Mutating a minibinder against an Rrf2 family regulator

The target is an Rrf2 family transcriptional regulator from a Leptospiraceae bacterium.

Target sequence: MVSKAFDYALRSMVYMAAHPEENYFGVKELSESIQVSKTYLGKILQDLVRHGYLKSVTGPGGGFGLQKEAKKITMKEVLEVVDGTRLEDNCILGQAECSDKNPCPIHETWKKQRKDLLTLFKKTTIEEASKKSWPQFKTTAKVKK

Starting binder sequence: SHEFLMHLLLNNPELLKALRKLYKQAAEYTGGRNPAIRRAAEIDDDDDDAFAREVRRNPDAFDFVMRHLG

Predicted complex (target, then binder):
């Protein structure tokens, strides 16, 4: 399942990539910028910190920032942190037991199309995503320091 | 909803083509039960703008595809 949490993670990381002059972004400002709950966003970003894609600092002037260059972080890596490896188990017909061992009629075809999209996620970086989203994405930068 | 992801996929030609293939597959096997997926999948393969407009018009159909993507 590609969750809303993945969408929020992408929004946050694209925002950070679009503002390379800033090292740390407050969770309050990120959550307001992308219109998501502060508490929920904080949980998502902490998972990315635990996996080495983000860094965090507590206290005034702290927040979250990219641990790696945006051009070195792929959408697939972010998806794996946020939604895990359960991507291979879903059946479009809603059959919980549809698998490689017990395939429904469309299992192999759906599996291929899903794999093709996820392969493109391996090639699409946070940097590229930040460039493509510019005209459609409203952001608020942290102005002061 | 998956609004940011939707815009991302629709604004990248390779990702849009992959999404279109997913919509065609979904329409073929479930499209009679989801008219919005069927309408998007029926759009001419050389009309990316019309496909993108139809996907944006029906965010619940996009959310359905994303839920079953992974």
């Amino acid at each position: 399942m590609v969750s809303k949490a993945f969408d929020y993670a992408l929004r946050s990381m694209v925002y950070m990539a679009a503002h390379p002059e800033e090292n740390y972004f407050g969770v309050k400002e990120l959550s307001e910028s992308i219109q998501v709950s502060k508490t929920y966003l904080g949980k998502i970003l902490q998972d990315l910190v635990r996996h080495g894609y983000l860094k965090s600092v507590t206290g005034p002037g702290g927040g979250f920032g990219l641990q790696k260059e945006a051009k070195k972080i792929t959408m697939k890596e972010v998806l794996e942190v946020v939604d895990g490896t359960r991507l291979e188990d879903n059946c479009i017909l809603g059959q919980a037991e549809c698998s490689d061992k017990n395939p429904c009629p469309i299992h192999e075809t759906w599996k291929k199309q899903r794999k093709d999209l996820l392969t493109l996620f391996k090639k699409t970086t946070i940097e590229e995503a930040s460039k493509k989203s510019w005209p459609q994405f409203k952001t608020t930068a942290k102005v002061k320091k | 909803s998956h609004e940011f992801l939707m815009h991302l996929l629709l604004n990248n030609p390779e990702l849009l083509k992959a999404l279109r293939k997913l919509y065609k597959q979904a329409a073929e096997y479930t499209g009679g039960r989801n008219p919005a997926i069927r309408r998007a999948a029926e759009i001419d393969d050389d009309d990316d703008d019309a496909f993108a407009r139809e996907v944006r018009r029906n965010p619940d159909a996009f959310d359905f595809v994303m839920r079953h993507l992974g």

Every structure here is predicted, and every verdict on binding is computed from those structures rather than measured.

The first trial mutates the binder's histidine 2 to tyrosine, phenylalanine 4 to methionine, arginine 67 to alanine and glycine 70 to alanine. Relative to the starting design, our incumbent, this makes the predicted interaction far weaker. In the incumbent, Phe4 on the first helix lies against the target's Leu10, Arg11, Val14, Ser133 and Phe137, while the other three residues meet the target's N-terminus. The variant cannot be placed reliably, so losing that well-surrounded ring is only a suspected cause.

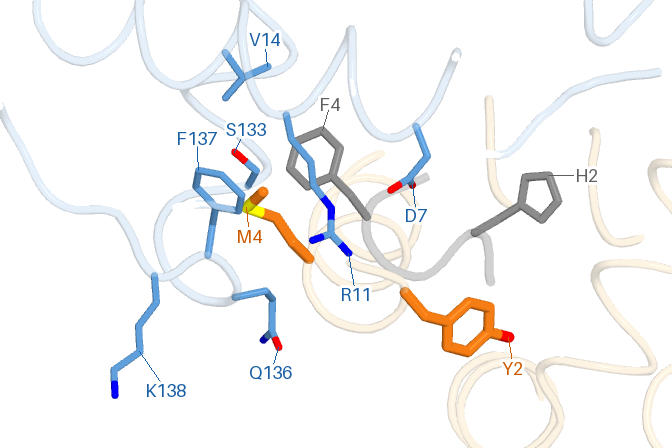
Phenylalanine 4 to methionine and histidine 2 to tyrosine are overlaid on the earlier pose, with old side chains gray, new ones orange, and target residues including Asp7, Arg11 and Phe137 blue. Only one of the repeated predictions is pictured each time, with dashes for its possible hydrogen bonds; the text goes by what most predictions agree on, which may be fewer bonds.

The second trial takes histidine 2 to glutamate, leucine 5 to tyrosine, lysine 21 to leucine and glutamine 25 to leucine. The variant's computed affinity probably sinks far below the incumbent's. Binder Leu5 normally rests on target Phe6, and on the binder's second helix Lys21 meets target Gln113 and Gln25 meets target Thr109 and Trp110. Tyrosine may be too bulky for the leucine's place, but with no trustworthy pose I cannot separate the four mutations.

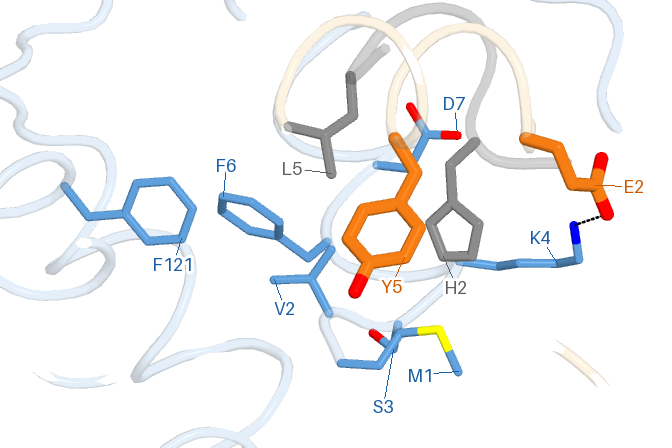
Leucine 5 to tyrosine and histidine 2 to glutamate appear with target Val2, Ser3, Phe6 and Asp7.

Next come phenylalanine 4 to isoleucine, leucine 9 to alanine, glutamate 14 to asparagine and arginine 67 to tyrosine. The modelled complex is likely much looser than the incumbent's, and its geometry is uncertain. Besides removing the ring at position 4, the trial shortens binder Leu9 and Glu14, which cover target Phe121 and Leu120 respectively. Several hydrophobic contacts may be thinning at once.

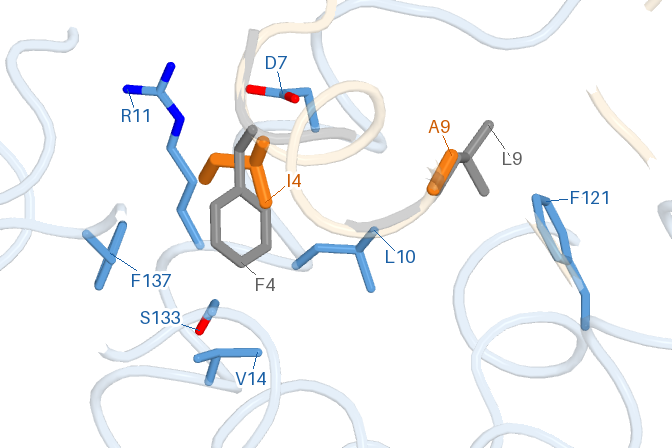
Phenylalanine 4 to isoleucine and leucine 9 to alanine are laid onto the earlier pose beside target Leu10, Val14, Phe121 and Phe137.

On its own, methionine 66 to leucine is expected to weaken binding. This residue, in the binder's fifth helix, touches target Val2 and shares a main-chain hydrogen bond with it. Leucine keeps both, so the contacts do not explain the loss.

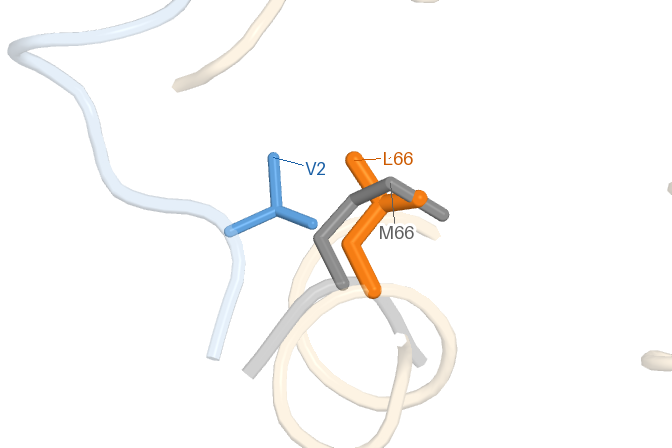
Methionine 66 to leucine is shown next to target Val2.

The fifth trial combines leucine 5 to threonine, glutamate 14 to methionine and methionine 66 to glutamine. Compared with the incumbent, these make the predicted interaction much weaker. No dependable pose emerges. The binder's Leu5 and Met66 offer nonpolar surface to the target's Phe6 and Val2, and I would guess that polar replacements are poor partners for those greasy side chains.

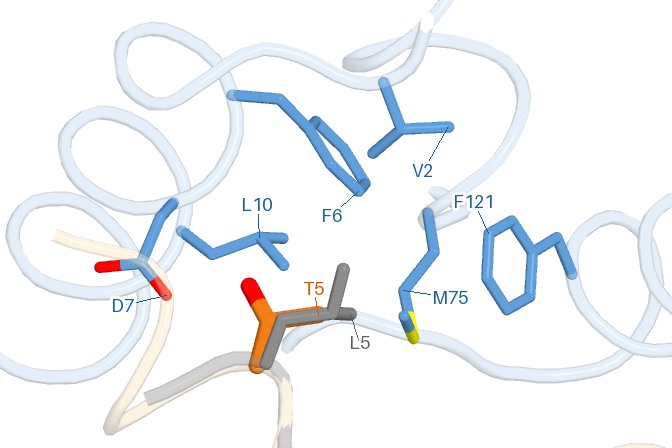
Leucine 5 to threonine is superposed on the earlier pose near target Phe6, Asp7 and Leu10.

With leucine 8 to methionine, leucine 9 to phenylalanine and leucine 69 to methionine, the predicted affinity probably falls below the incumbent's. The binder's Leu8 ordinarily contacts target Met75 and Ala129, its Leu9 target Phe121, and its Leu69 target Val2, Arg114 and Leu117. All three replacements remain hydrophobic, which suggests that shape matters too, though the variant's placement is too uncertain to say where.

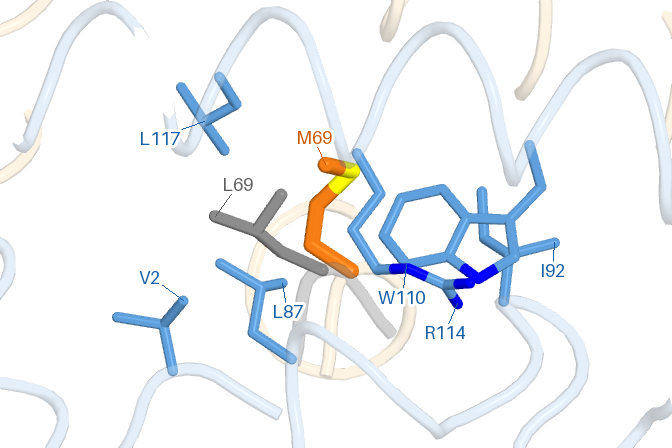
Leucine 69 to methionine is drawn among target Val2, Trp110, Arg114 and Leu117.

The seventh trial brings leucine 15 to glutamate, lysine 21 to leucine, arginine 67 to leucine and leucine 69 to phenylalanine. In the model, this complex is likely far looser than the incumbent's. Binder Leu15 sits against target Leu120 and Phe121, where a carboxylate would have to shed water with no compensating charge from either residue. That is a reasonable suspect, but there is no credible pose to check it against.

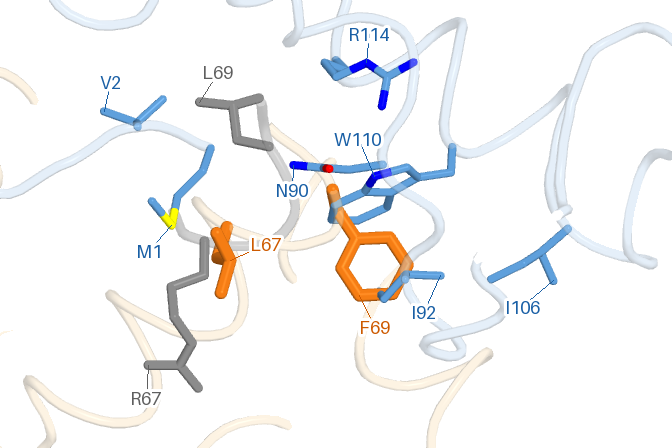
Leucine 69 to phenylalanine and arginine 67 to leucine are placed on the earlier pose with target Met1, Val2, Trp110 and Arg114.

The single mutation tyrosine 29 to methionine is expected to improve binding. From the binder's second helix, tyrosine packs against target Ile106 alone, whereas methionine keeps that contact and also reaches target Ile92 and Trp110. A flexible, nonpolar chain presumably settles among these hydrophobic residues more easily than a rigid phenol. The variant becomes the incumbent, and Met29 is carried forward.

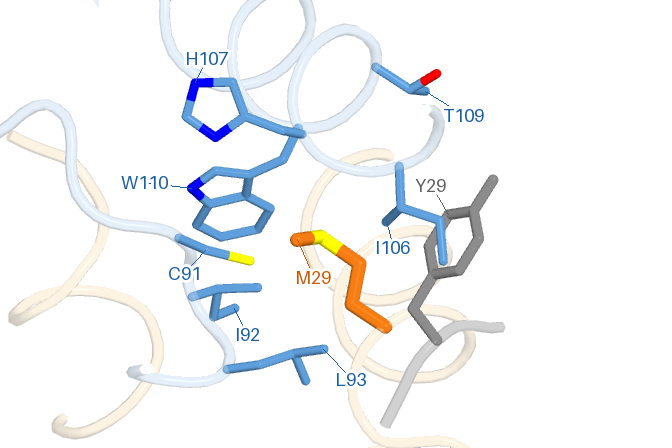
Tyrosine 29 to methionine is shown with target Ile92, Ile106 and Trp110.

The ninth trial changes serine 1 to asparagine, phenylalanine 4 to tryptophan and leucine 22 to isoleucine. Relative to the new incumbent, the computed interaction is far weaker. Binder Ser1 only grazes the target, but Phe4 is well surrounded, and Leu22 lies against target Trp110, Gln113, Arg114 and Leu117. An oversized ring or a beta-branched residue in the helix could each disturb the fit; the model gives no firm pose to decide between them.

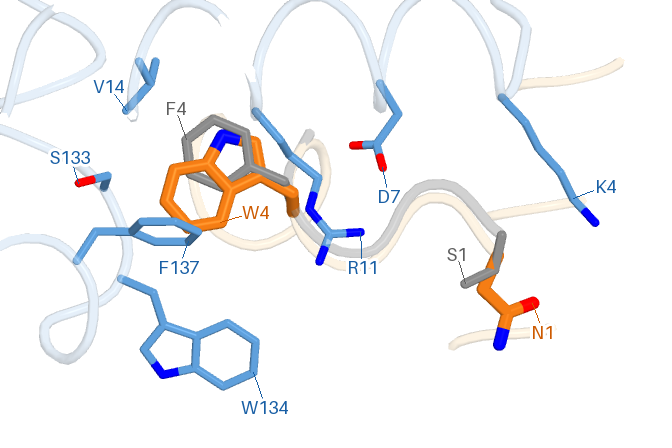
Phenylalanine 4 to tryptophan and serine 1 to asparagine appear beside target Lys4, Asp7, Arg11 and Phe137.

For arginine 67 to serine alone, the modelled affinity probably drops below the incumbent's. Either side chain merely brushes target Met1 and Val2. The differences lie elsewhere: binder Met66 loses its packing against target Val2, while binder His7 gains a hydrogen bond to the backbone of target Lys132. The cost may therefore be indirect.

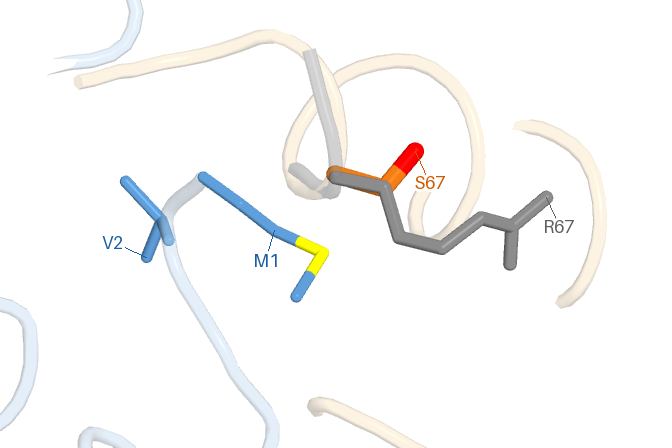
Arginine 67 to serine is drawn with target Met1 and Val2.

The binder bearing leucine 9 to phenylalanine, asparagine 11 to arginine and lysine 21 to glutamate likely forms a looser predicted complex than the incumbent does. Locally there are gains: Phe9 touches target Leu117 as well as Phe121, and Arg11 hydrogen-bonds to the backbone of target Lys132. Position 21 stays marginal to target Gln113. However, binder Ala18 and Leu22 both lose target Leu117, so the larger ring may win its contact at the second helix's expense.

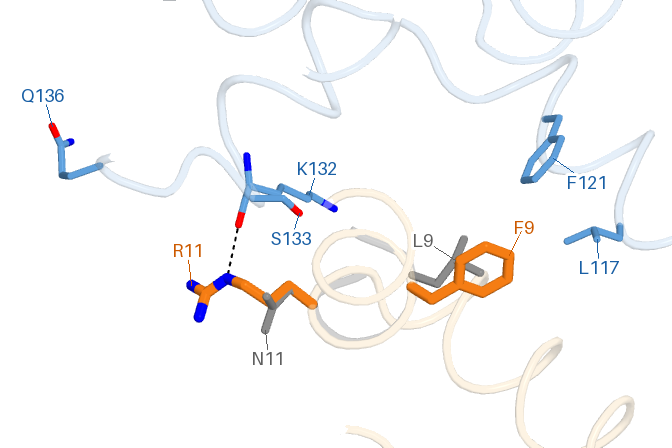
Leucine 9 to phenylalanine and asparagine 11 to arginine are shown with target Leu117, Phe121 and Lys132.

The twelfth trial alters both ends of the binder, with histidine 2 to methionine, histidine 7 to phenylalanine, histidine 68 to glutamine and glycine 70 to asparagine. Together they are expected to improve binding. Met2 gives up a hydrogen bond to the backbone of target Val2 but adds target Asp7 to its packing. Phe7 likewise gives up one to target Ser133, and lies along the target loop from Lys132 to Pro135, whose tryptophan and proline are natural partners for an aromatic ring. Binder Glu3 picks up target Trp134.

At the other end, Gln68 packs against target Ile92 and Trp110, though the backbone hydrogen bond to the latter goes. Where glycine bonded to the main chain of target Glu88, Asn70 bonds to those of target Met1 and Gly84, using its side-chain amide for the second. Binder Leu8 loses target Met75, and binder Met66 its hydrogen bond to target Val2. No one mutation can take the credit, and all four pass into the new incumbent.

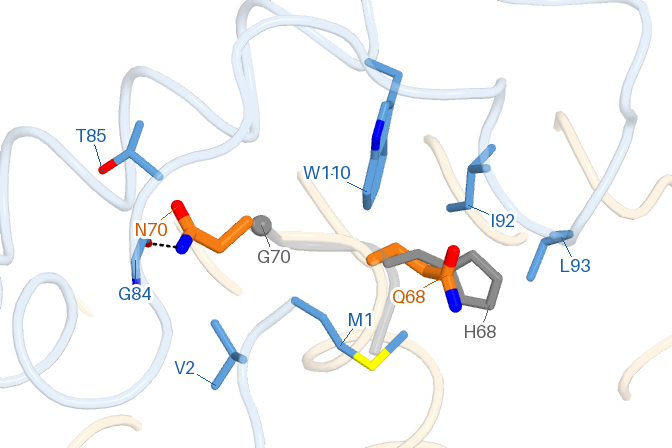
Glycine 70 to asparagine and histidine 68 to glutamine appear with target Met1, Gly84, Ile92 and Trp110.

Against this incumbent, glutamate 3 to histidine makes the predicted interaction weaker. Glu3 leans on target Trp134 and hydrogen-bonds through its backbone to target Asp7; histidine does neither, touching target Phe137 instead. Binder Phe4 also loses target Trp134, and binder Phe7 trades target Lys132 and Ser133 for Phe137. Although binder Leu8 regains target Met75, I read this as a poorer hold on the loop around the tryptophan.

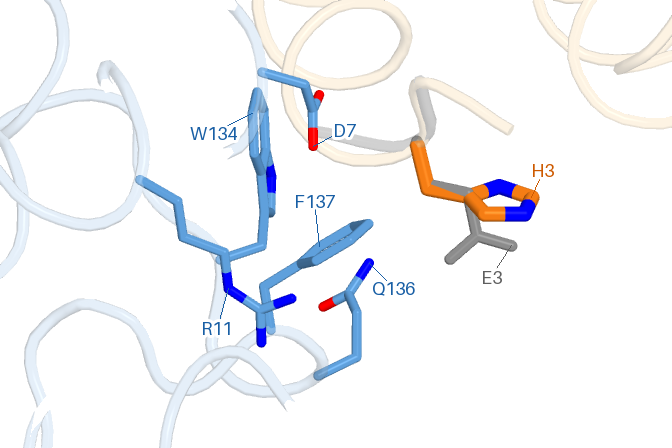
Glutamate 3 to histidine is shown near target Asp7, Trp134 and Phe137.

The next variant carries glutamate 3 to aspartate, phenylalanine 4 to leucine, leucine 22 to methionine and asparagine 70 to aspartate. Its computed affinity probably lies far below the incumbent's, and it has no well-defined pose. The mutations look conservative, but both Glu3 and Phe4 contact target Trp134, and aspartate cannot donate the hydrogen bond that Asn70 gives to the backbone of target Gly84. Any of the four could contribute.

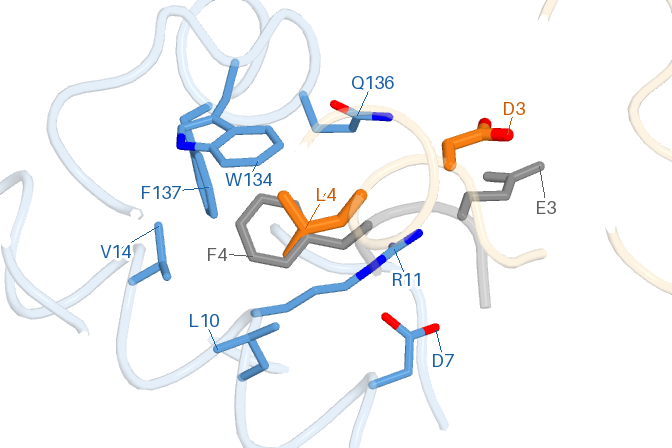
Phenylalanine 4 to leucine and glutamate 3 to aspartate are drawn with target Asp7, Arg11, Trp134 and Phe137.

With just leucine 69 to phenylalanine, the modelled complex is likely looser than the incumbent's. In the binder's tail, leucine packs against target Val2, Arg114 and Leu117, and its backbone hydrogen-bonds to that arginine. Phenylalanine exchanges all this for a main-chain hydrogen bond with target Met1, and far away binder Glu3 loses target Trp134. The ring seems too large for the site.

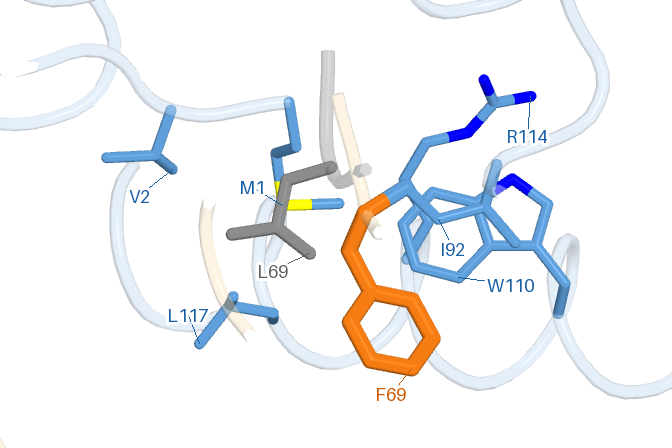
Leucine 69 to phenylalanine appears among target Met1, Val2, Arg114 and Leu117.

The sixteenth trial joins leucine 15 to methionine, arginine 67 to serine and leucine 69 to valine, a set expected to strengthen binding. Met15 keeps target Leu120 and Phe121 and extends to target Met75 and Thr124, as suits a longer, unbranched chain. Val69 lets go of target Arg114 but holds target Val2 and Leu117 and adds Leu118, an entirely aliphatic group of partners. Binder Met66 also gains target Leu117, and Ser67 stays against target Met1. That serine was unfavorable alone in an earlier background, so I suspect the benefit comes from the other two, but neither is isolated. All three enter the incumbent.

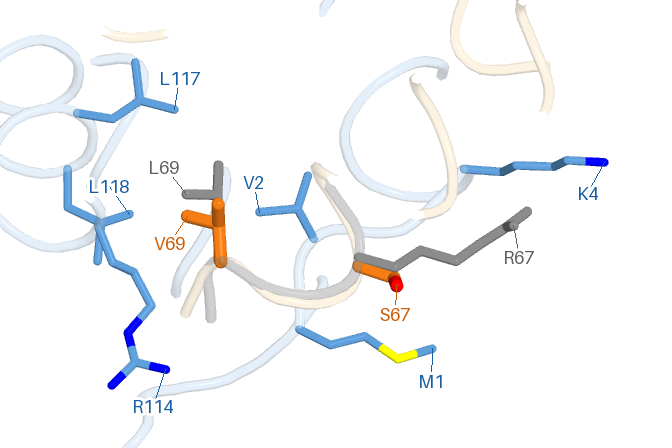
Leucine 69 to valine and arginine 67 to serine are shown with target Met1, Val2, Leu117 and Leu118.

Relative to that design, alanine 26 to aspartate makes the predicted interaction neither appreciably stronger nor weaker. Both residues only skim target Ile92 and Trp110, so this second-helix position is probably exposed enough to tolerate a charge. The incumbent keeps its alanine.

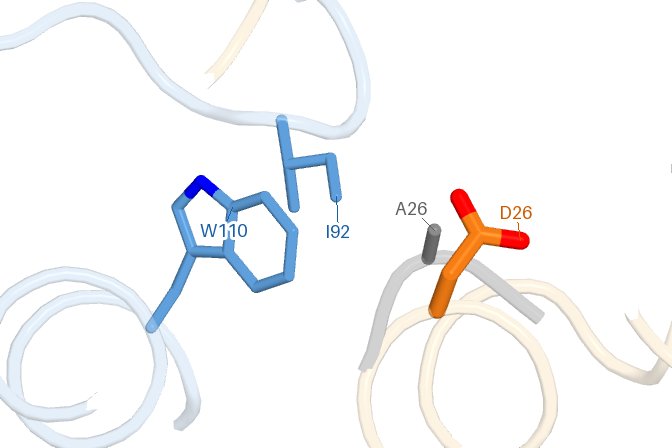
Alanine 26 to aspartate is drawn beside target Ile92 and Trp110.

With leucine 8 to phenylalanine, leucine 9 to phenylalanine and glutamate 28 to isoleucine, the predicted affinity probably sinks below the incumbent's. Phe8 adds target Met75 and Thr124 to its contact with Ala129, Phe9 again reaches target Leu117, and position 28 hardly meets target Ile106 either way. Meanwhile binder Met15 loses target Thr124, and binder Ala18 and Met66 lose target Leu117. The rings appear to take over surface that other binder residues already cover, and the incumbent stands.

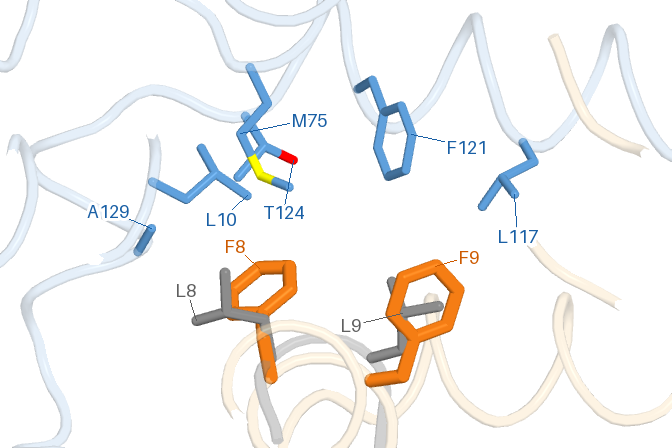
Leucine 8 to phenylalanine and leucine 9 to phenylalanine appear with target Met75, Leu117, Phe121 and Thr124.

The best design overall comes from the sixteenth trial. It has a confidently modelled interface and is predicted to bind far better than the start, from which it differs by Met2, Phe7, Met15, Met29, Ser67, Gln68, Val69 and Asn70.

Final binder sequence: SMEFLMFLLLNNPEMLKALRKLYKQAAEMTGGRNPAIRRAAEIDDDDDDAFAREVRRNPDAFDFVMSQVN

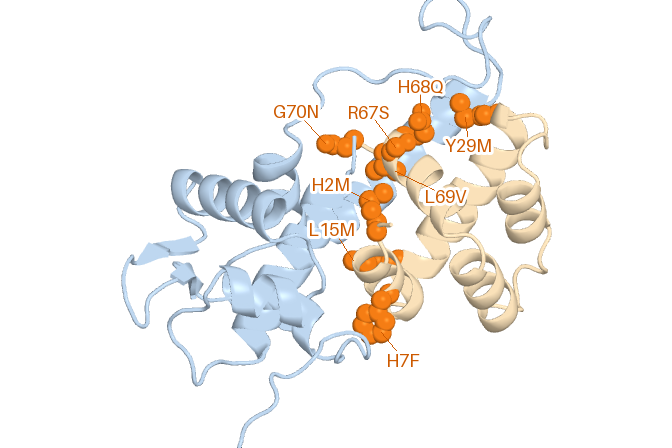
The whole final complex shows the target in pale blue and the binder in pale orange, with side chains that differ from the start as orange spheres.

The predictions favor a largely hydrophobic binder face with carefully sized side chains. On the first helix, that means phenylalanine at 4 against target Leu10, Arg11, Val14 and Phe137, with glutamate at 3 and phenylalanine at 7 engaging the loop around target Trp134, and leucines at 5, 8 and 9. Every variant that replaces Phe4 fares far worse, although each carries other mutations too.

On the second helix, they favor a flexible methionine at 29 among target Ile92, Ile106 and Trp110, the only gain traced to a single mutation. The best design also has methionine at 15 against target Met75, Leu120 and Phe121, and keeps leucine at 22 on target Trp110 and Leu117. Toward the binder's C-terminus, the favored combination is methionine at 66, glutamine at 68, a compact aliphatic residue at 69 and an amide at 70 that can hydrogen-bond to the target's backbone.

Single mutations argue against histidine at 3, leucine at 66 and phenylalanine at 69. Combined ones warn, less directly, against polar residues at 5 and 15 and aromatic rings at 8 and 9. Above all, be wary of added bulk that gains a contact while other binder residues lose theirs, particularly on target Leu117.